Biochemist: The starting design is a nanobody against the transcriptional regulator MraZ from the Parcubacteria group.

The target sequence: MFIGEYQHNIDPKKRLALPSKFRKELGRRVVVTRGKDRCLQLFPHKTWLSISEEVKKLGHVESDQRYARFTFSGASEIEIDSIGRILIPEFLREFADLKNPIIITGVHDRVEIWNALSWSSYRKRLESEYA

The starting nanobody: QVQLVESGGGLVQPGGSLRLSCAASRSLESFVLLGWYRQAPGKERESVASHLFNGIPLYADSVKGRFTISRDNAKNTVYLQMNSLKPEDTAVYYCTTISFGTGERSWGQGTQVTVSS

Predicted structure:
Amino acid sequence: MFIGEYQHNIDPKKRLALPSKFRKELGRRVVVTRGKDRCLQLFPHKTWLSISEEVKKLGHVESDQRYARFTFSGASEIEIDSIGRILIPEFLREFADLKNPIIITGVHDRVEIWNALSWSSYRKRLESEYA
Amino acid sequence: QVQLVESGGGLVQPGGSLRLSCAASRSLESFVLLGWYRQAPGKERESVASHLFNGIPLYADSVKGRFTISRDNAKNTVYLQMNSLKPEDTAVYYCTTISFGTGERSWGQGTQVTVSS
Repeated sequence: MFIGEYQHNIDPKKRLALPSKFRKELGRRVVVTRGKDRCLQLFPHKTWLSISEEVKKLGHVESDQRYARFTFSGASEIEIDSIGRILIPEFLREFADLKNPIIITGVHDRVEIWNALSWSSYRKRLESEYA
Repeated sequence: QVQLVESGGGLVQPGGSLRLSCAASRSLESFVLLGWYRQAPGKERESVASHLFNGIPLYADSVKGRFTISRDNAKNTVYLQMNSLKPEDTAVYYCTTISFGTGERSWGQGTQVTVSS
């Protein structure tokens, strides 16, 4: 398992470069979703498809289909451009309060995107709980 | 390659309870989805319960209110608590996972659950 923190900036056109070591595993299409603690989570498109198929199987009855729509609201499919940047939709940037600097971190098998202050506060809380 | 080993199946009378366990060869945080499927004789394998990456449990309508999926990250183990069992719950139950990076699904060997008077 490999975990790393990277600090990047959103450029004036609101694009965020992803760490090069994450790009091959992510592929060219990704899905960004709301994460816990107001972070964003980034999934490879193929991983998101697998999750979506499972939710669809459980949502074949009316009540489960409404739950699936609620669960996926705000999830956005985006492409990584030729130089490894993504454009995160405005409502997700607002949800995570994305301001420079941005923290991009690998957490086991997923990628998270954080406001640097939020990440610092979250990490300090974890350290005090596990100290 | 992920290995998944189910246990806890058996014979039980209608109205009874069983708890299935699934030991994973990796940390459960390596998976974006942890779940249980079942396959009754002559039927297709169907999804029963899933635990999503964000902690949201999903259940098939046929088991809602009777089955509870849970996990123990320290033991790398996923559980399915099955209460108020009915003969139609008779099936081989399979543990399943979806990996974050590959999106690939893995399956356990299955454990038999038989509900009969």

How does it sit?

Structural biologist: Numbering each chain sequentially, CDR3 lies against target T47, S50 and the loop bearing D109 and R110. CDR2 meets the hydrophobic patch around target F43 and I51, CDR1 reaches target H108, and framework residues touch target E54 and K57. All structures and binding outcomes here are predicted from modelled complexes, not measured.

Biochemist: The first candidate is S50K+F100L. Binder S50 hydrogen-bonds to target E54, and binder F100 rests against target F43, P44, D109 and R110.

Structural biologist: The pair is predicted to weaken binding. No reliable pose emerges, so I can only suspect that leucine fills the ring's space poorly or lysine crowds its neighbors.

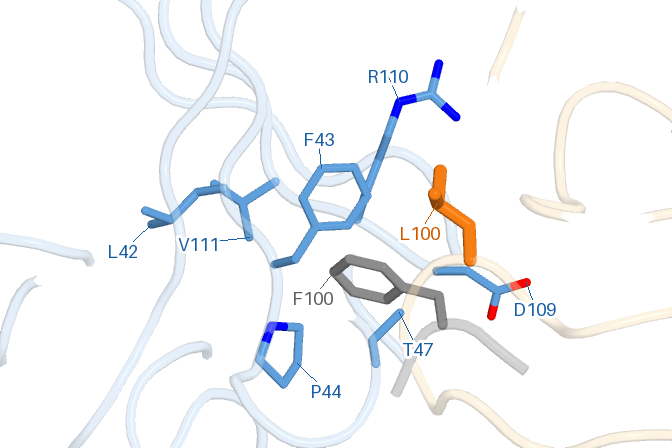
F100L near target F43, P44 and R110, with the old side chain gray, the new one orange and target residues blue. The close-ups each come from a single predicted structure, whose polar contacts are dashed; the text counts only contacts that most of the models share.

Biochemist: What about S50Y+F53V? Binder S50 has that bond to target E54, while binder F53 nestles among target Q41, F43, W48 and I51.

Structural biologist: The modelled interface deteriorates, and the placement is uncertain. Valine may leave much of that patch uncovered, though tyrosine could also be responsible.

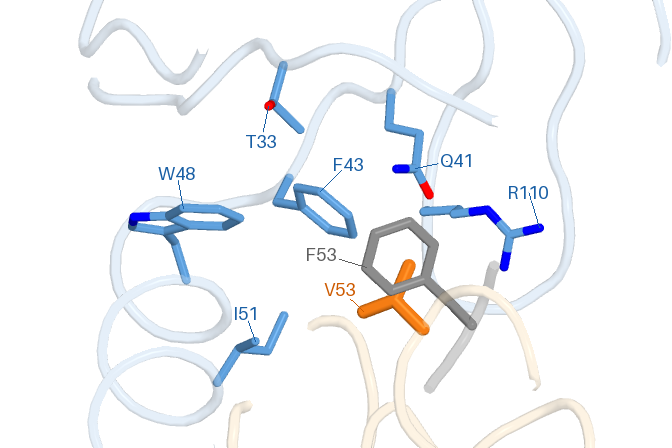
F53V with target F43, W48 and I51.

Biochemist: In S27H+Y59T, binder S27 only grazes target H108, and binder Y59 skims target L58 and D64.

Structural biologist: Predicted binding is essentially unchanged, so the start remains the best design so far. Both positions look peripheral, but the pose is too doubtful to interpret.

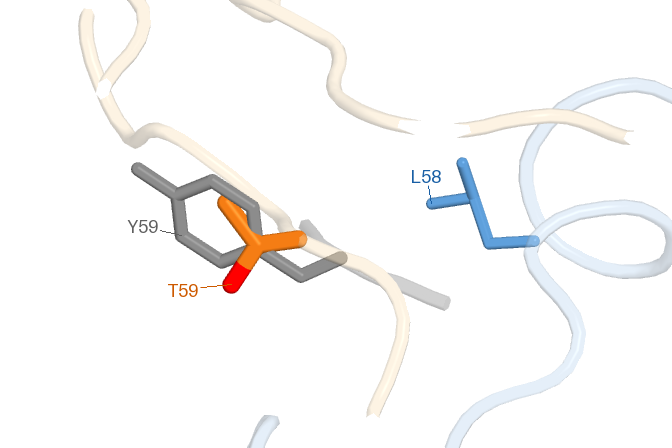
Y59T beside target L58.

Biochemist: And S99L+G103L? Binder S99 brushes target T47 and D109, and binder G103's backbone hydrogen-bonds to target T47 and S50.

Structural biologist: That is computed to be unfavorable, with no dependable pose. Glycine lets a backbone approach closely, which leucine might prevent.

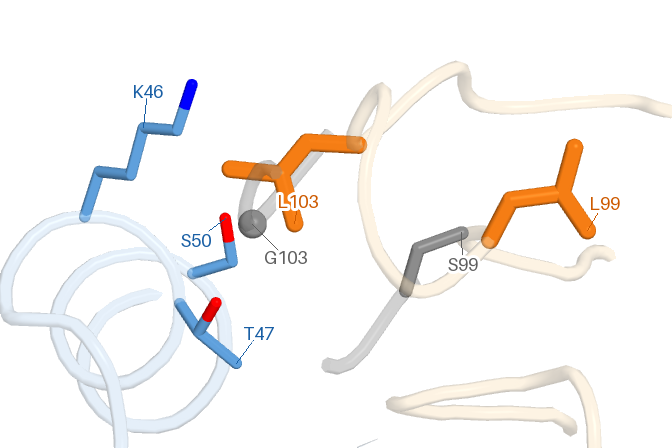
G103L and S99L with target K46, T47 and S50.

Biochemist: L33R+T102Q replaces binder L33, which leans on target E54, and T102, at the edge of target K46 and T47.

Structural biologist: It is predicted to bind worse. Arginine beside glutamate sounds attractive, but the model offers no trustworthy arrangement showing a salt bridge.

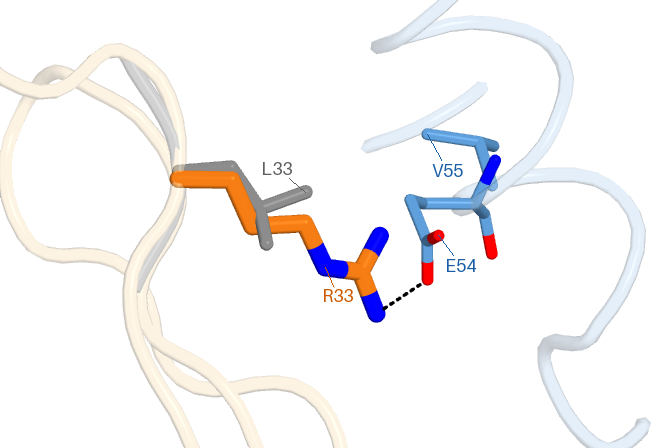
L33R near target E54 and V55.

Biochemist: Then L33R+F100H, changing that same leucine and the ring lying against target F43 and R110?

Structural biologist: This is also predicted to weaken binding, and the pose is unresolved. Histidine may be too small and polar here, although the arginine confounds that reading.

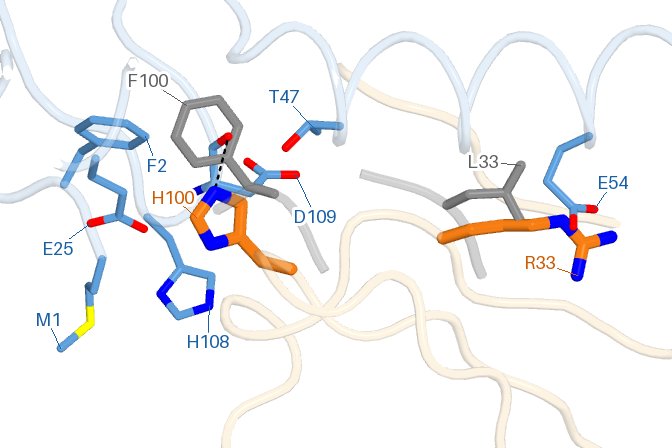
F100H and L33R with target T47, E54 and D109.

Biochemist: Next is P57K+R105K. Binder P57 has no lasting contact, and binder R105 forms a salt bridge with target E54, close to the like-charged target K57.

Structural biologist: The modelled interface improves greatly, making this the best design so far. Binder K105 keeps both charge interactions, and binder K57 just reaches target D64. Binder I98 now meets target E54, and binder G101 gains a backbone bond to target D109, while binder S47 and S50 lose their bonds to target E54. These changes hardly explain so large a gain; perhaps replacing proline relaxes CDR2.

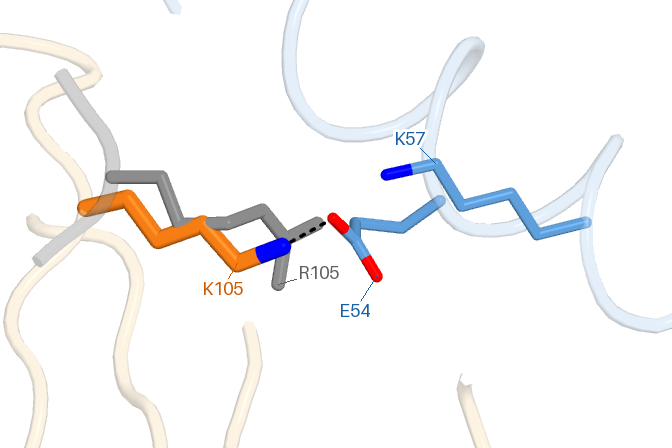
R105K with target E54 and K57.

Biochemist: On that background, L33F+F100T? Binder L33 still contacts target E54, and binder F100 touches target F43, D109 and R110.

Structural biologist: It is predicted to bind worse. Both new residues keep those partners, but binder I98 loses target E54. Threonine probably covers less surface than the ring.

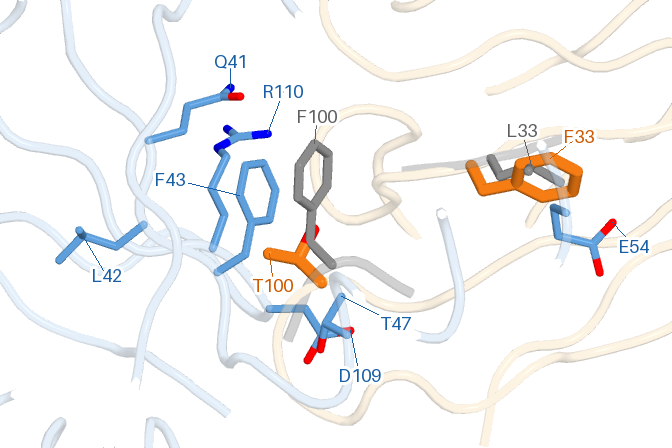
F100T and L33F with target F43, E54 and R110.

Biochemist: L33P+I98L alters two binder residues touching target E54, with I98 also against target S50.

Structural biologist: The combination is computed to be unfavorable. The pose shifts: binder P33 meets target I51, binder L98 retains only target S50, and binder F100 leaves target F43. Proline may distort the backbone beneath these contacts.

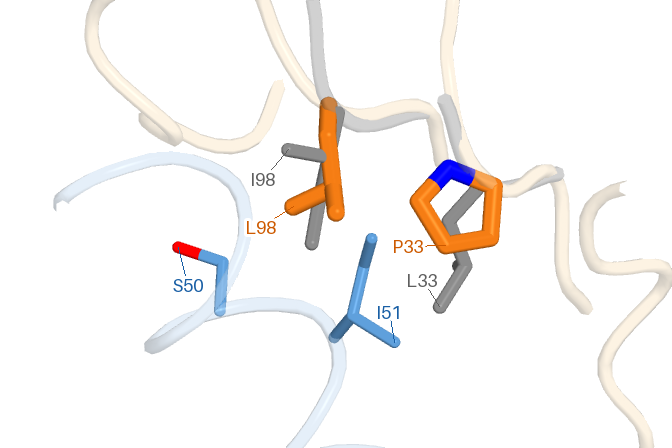
I98L and L33P with target S50 and I51, the old binder overlaid on the new pose.

Biochemist: How about S30K+L33N? Binder S30 hydrogen-bonds to target D109, and binder L33 sits against target E54.

Structural biologist: Predicted binding stays about level, so neither mutation is kept. Binder K30 skims target M1 and D109, and binder N33 scarcely reaches target E54. Several polar links to the D109 loop vanish, possibly offset by binder V32 meeting target F43 and binder F53 meeting target T71.

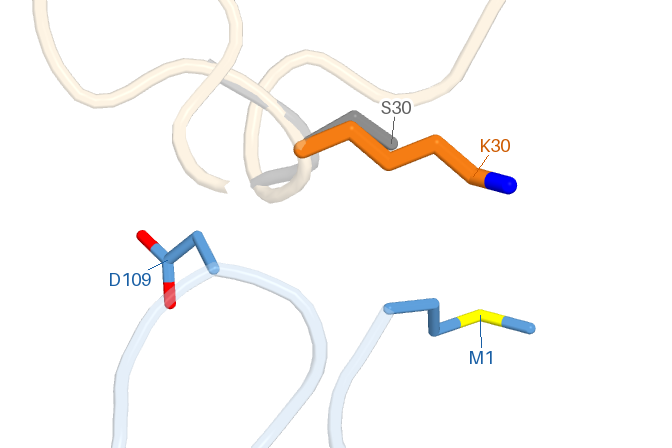
S30K with target M1 and D109, the old binder overlaid on the new pose.

Biochemist: In S99R+F100L, binder S99 lightly contacts target T47 and D109, and binder F100 lies against target F43, D109 and R110.

Structural biologist: The modelled interface deteriorates. Binder R99 forms a salt bridge with target D109, and binder L100 keeps the ring's partners. The contacts don't explain the loss, though a surface salt bridge may not repay losing an aromatic ring.

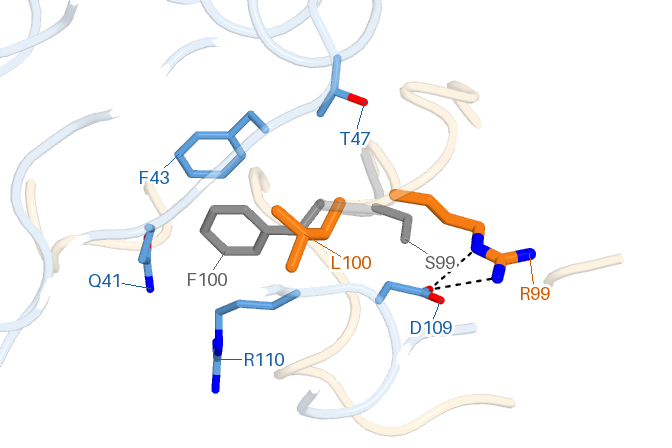
F100L and S99R with target F43, D109 and R110.

Biochemist: And S99D+F100Y, starting from those same contacts?

Structural biologist: This is predicted to strengthen binding and becomes the best design so far. Binder Y100 adds contacts with target F2, L42 and P44 and hydrogen-bonds to the backbone of target L42 and V111. Binder D99 sits near the like-charged target D109, which loses its links to binder R26 and G101. I infer that a ring with a hydroxyl outweighs those costs, though the mutations aren't separated.

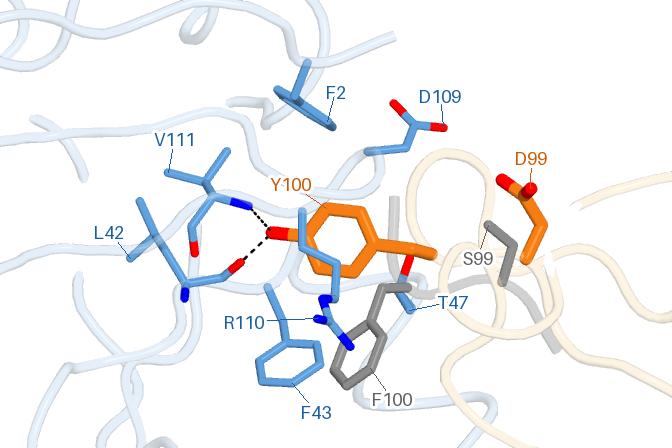
F100Y and S99D with target L42, F43, D109 and V111.

Biochemist: Now E29L+S30G. Binder E29 hydrogen-bonds to and rests on target H108, and binder S30 now only brushes target H108 and D109.

Structural biologist: The pair is computed to be favorable, and both carry forward. Binder L29 lies against target H108 and makes a backbone bond with target D109, while binder G30 grazes target H108. Binder N54 also gains bonds to target K36 and Q41. Removing a negative charge near target D109 may help, as may glycine's flexibility.

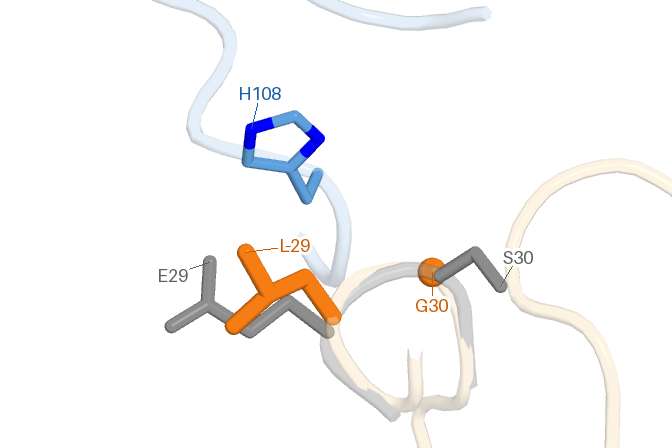
E29L and S30G with target H108, the old binder overlaid on the new pose.

Biochemist: What of F53V+G103Q? Binder F53 now touches target Q41, F43, W48, I51, T71 and F72, and binder G103 still bonds to target T47 and S50.

Structural biologist: It is predicted to bind far worse, and no convincing pose remains. Plausibly, valine empties a hydrophobic pocket while glutamine obstructs the backbone's approach.

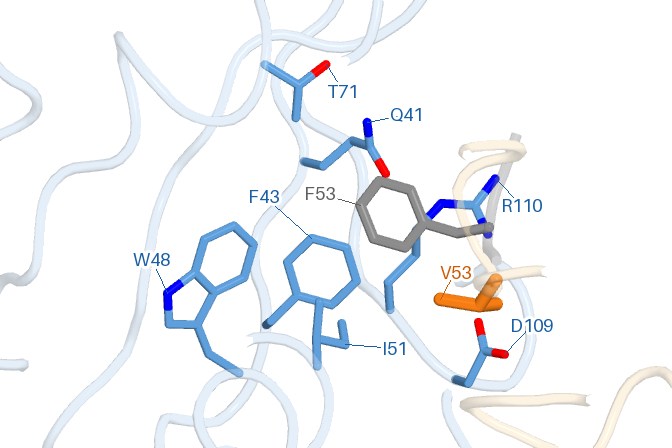
F53V with target F43, W48, I51 and T71.

Biochemist: L29H+G103S changes binder L29, against target H108 and D109, and that same glycine.

Structural biologist: The modelled interface deteriorates. Binder H29 keeps target H108 but loses the backbone bond. Binder S103 touches target K46 and T47 without glycine's hydrogen bonds, suggesting that even a small side chain intrudes, although position 103 never changes alone.

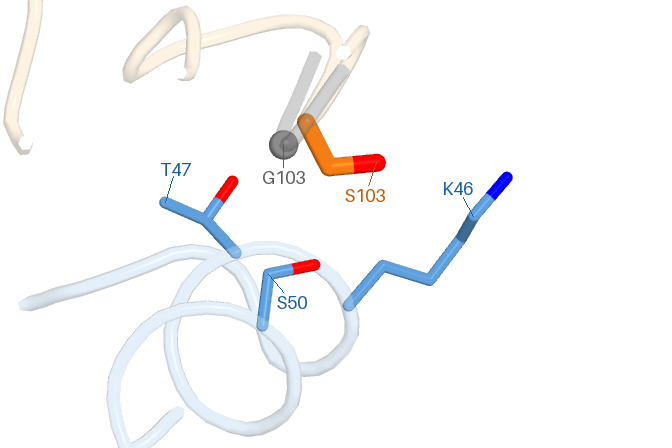
G103S with target K46, T47 and S50.

Biochemist: Then N54Y+I98T? Binder N54 bonds to target K36, Q41 and R110, and binder I98 contacts target S50 and E54.

Structural biologist: The computed effect is roughly neutral, and the best design so far stands. Binder Y54 spreads onto target G35 and Y67 and hydrogen-bonds to target E112, while binder T98 hardly reaches target S50. Gain and loss may cancel.

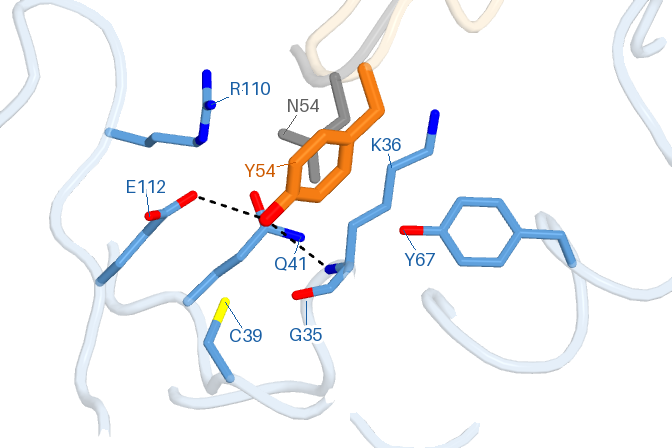
N54Y with target K36, Q41, Y67 and E112.

Biochemist: In I56R+K57P, binder I56 rests on target Y67 and A68, and binder K57 has no steady partner.

Structural biologist: That is predicted to weaken binding. Binder R56 keeps target Y67 and forms a salt bridge with target D64, and binder P57 has no stable contact. However, binder F53 loses target T71 and binder N54 loses target K36, so the restored proline may constrain CDR2.

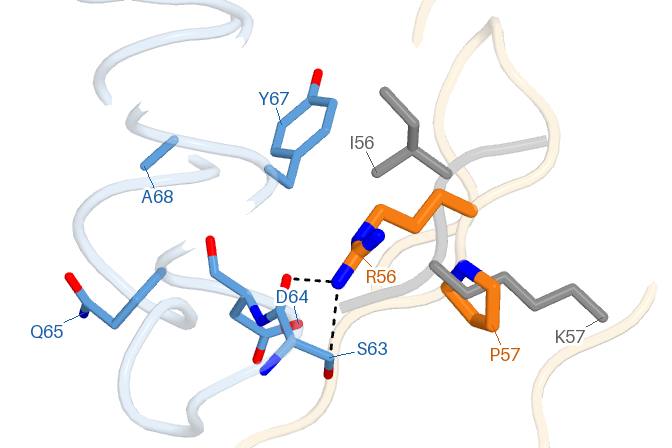
I56R and K57P with target D64, Y67 and A68.

Biochemist: And N54M+G101R? Binder N54 bonds to target K36, Q41 and R110, while binder G101 only skims target F2, E25, P44, K46 and T47.

Structural biologist: This is predicted to bind better, and both mutations are kept. Binder M54 lies against target K36, Q41 and Y67. Binder R101 contacts target E25, and its backbone bonds to target T47. Binder Y100 trades target F43 and L42 for M1 and E25. The longer side chains probably bury more surface, though I cannot divide the credit.

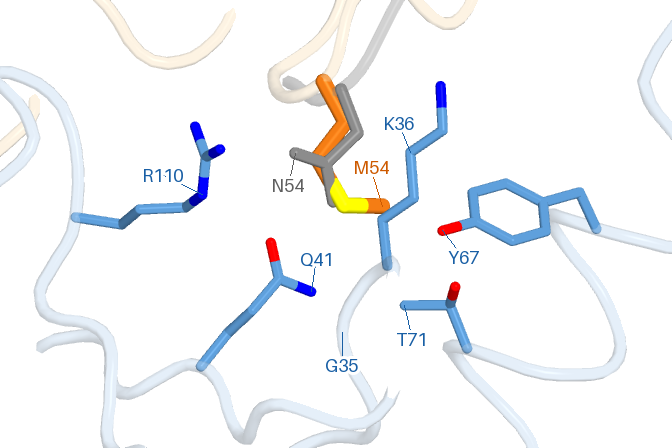
N54M with target K36, Q41 and Y67.

Biochemist: Which design is best overall?

Structural biologist: That last one, carrying E29L+S30G+N54M+P57K+S99D+F100Y+G101R+R105K. It is predicted to bind far better than the start, with a confidently modelled interface.

Its sequence: QVQLVESGGGLVQPGGSLRLSCAASRSLLGFVLLGWYRQAPGKERESVASHLFMGIKLYADSVKGRFTISRDNAKNTVYLQMNSLKPEDTAVYYCTTIDYRTGEKSWGQGTQVTVSS

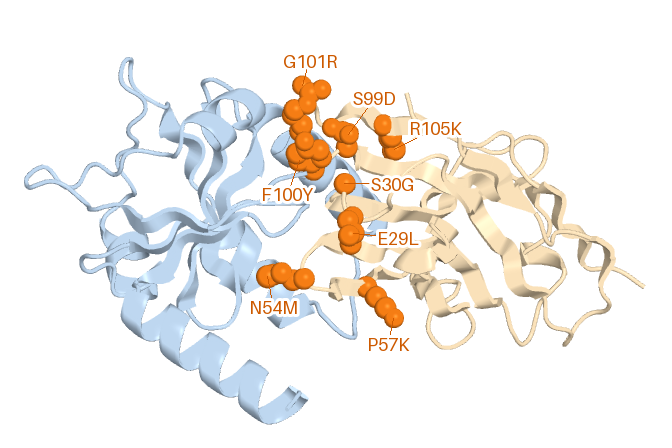
The final complex, with the target pale blue, the binder pale orange and side chains differing from the start as orange spheres.

Biochemist: So what does this target want from a binder?

Structural biologist: Every mutation comes paired, so single positions are inferences. The predictions favor two aromatic anchors: binder F53 in the patch around target F43, W48 and I51, and binder Y100 near target F2 and D109, where it can also hydrogen-bond. They favor glycine at binder 103, bringing the backbone against target T47 and S50.

Around these, they favor hydrophobic side chains on the binder: L29 by target H108, M54 and I56 by target Y67, and I98 by target S50. Binder Y37 and K105 provide polar partners for target E54, and binder R101 reaches target E25.

They disfavor shrinking either anchor, adding a side chain at binder 103, and proline at binder 33 or 57. Nor is a new salt bridge enough: the candidates gaining one through binder R99 or R56 are both predicted to bind worse.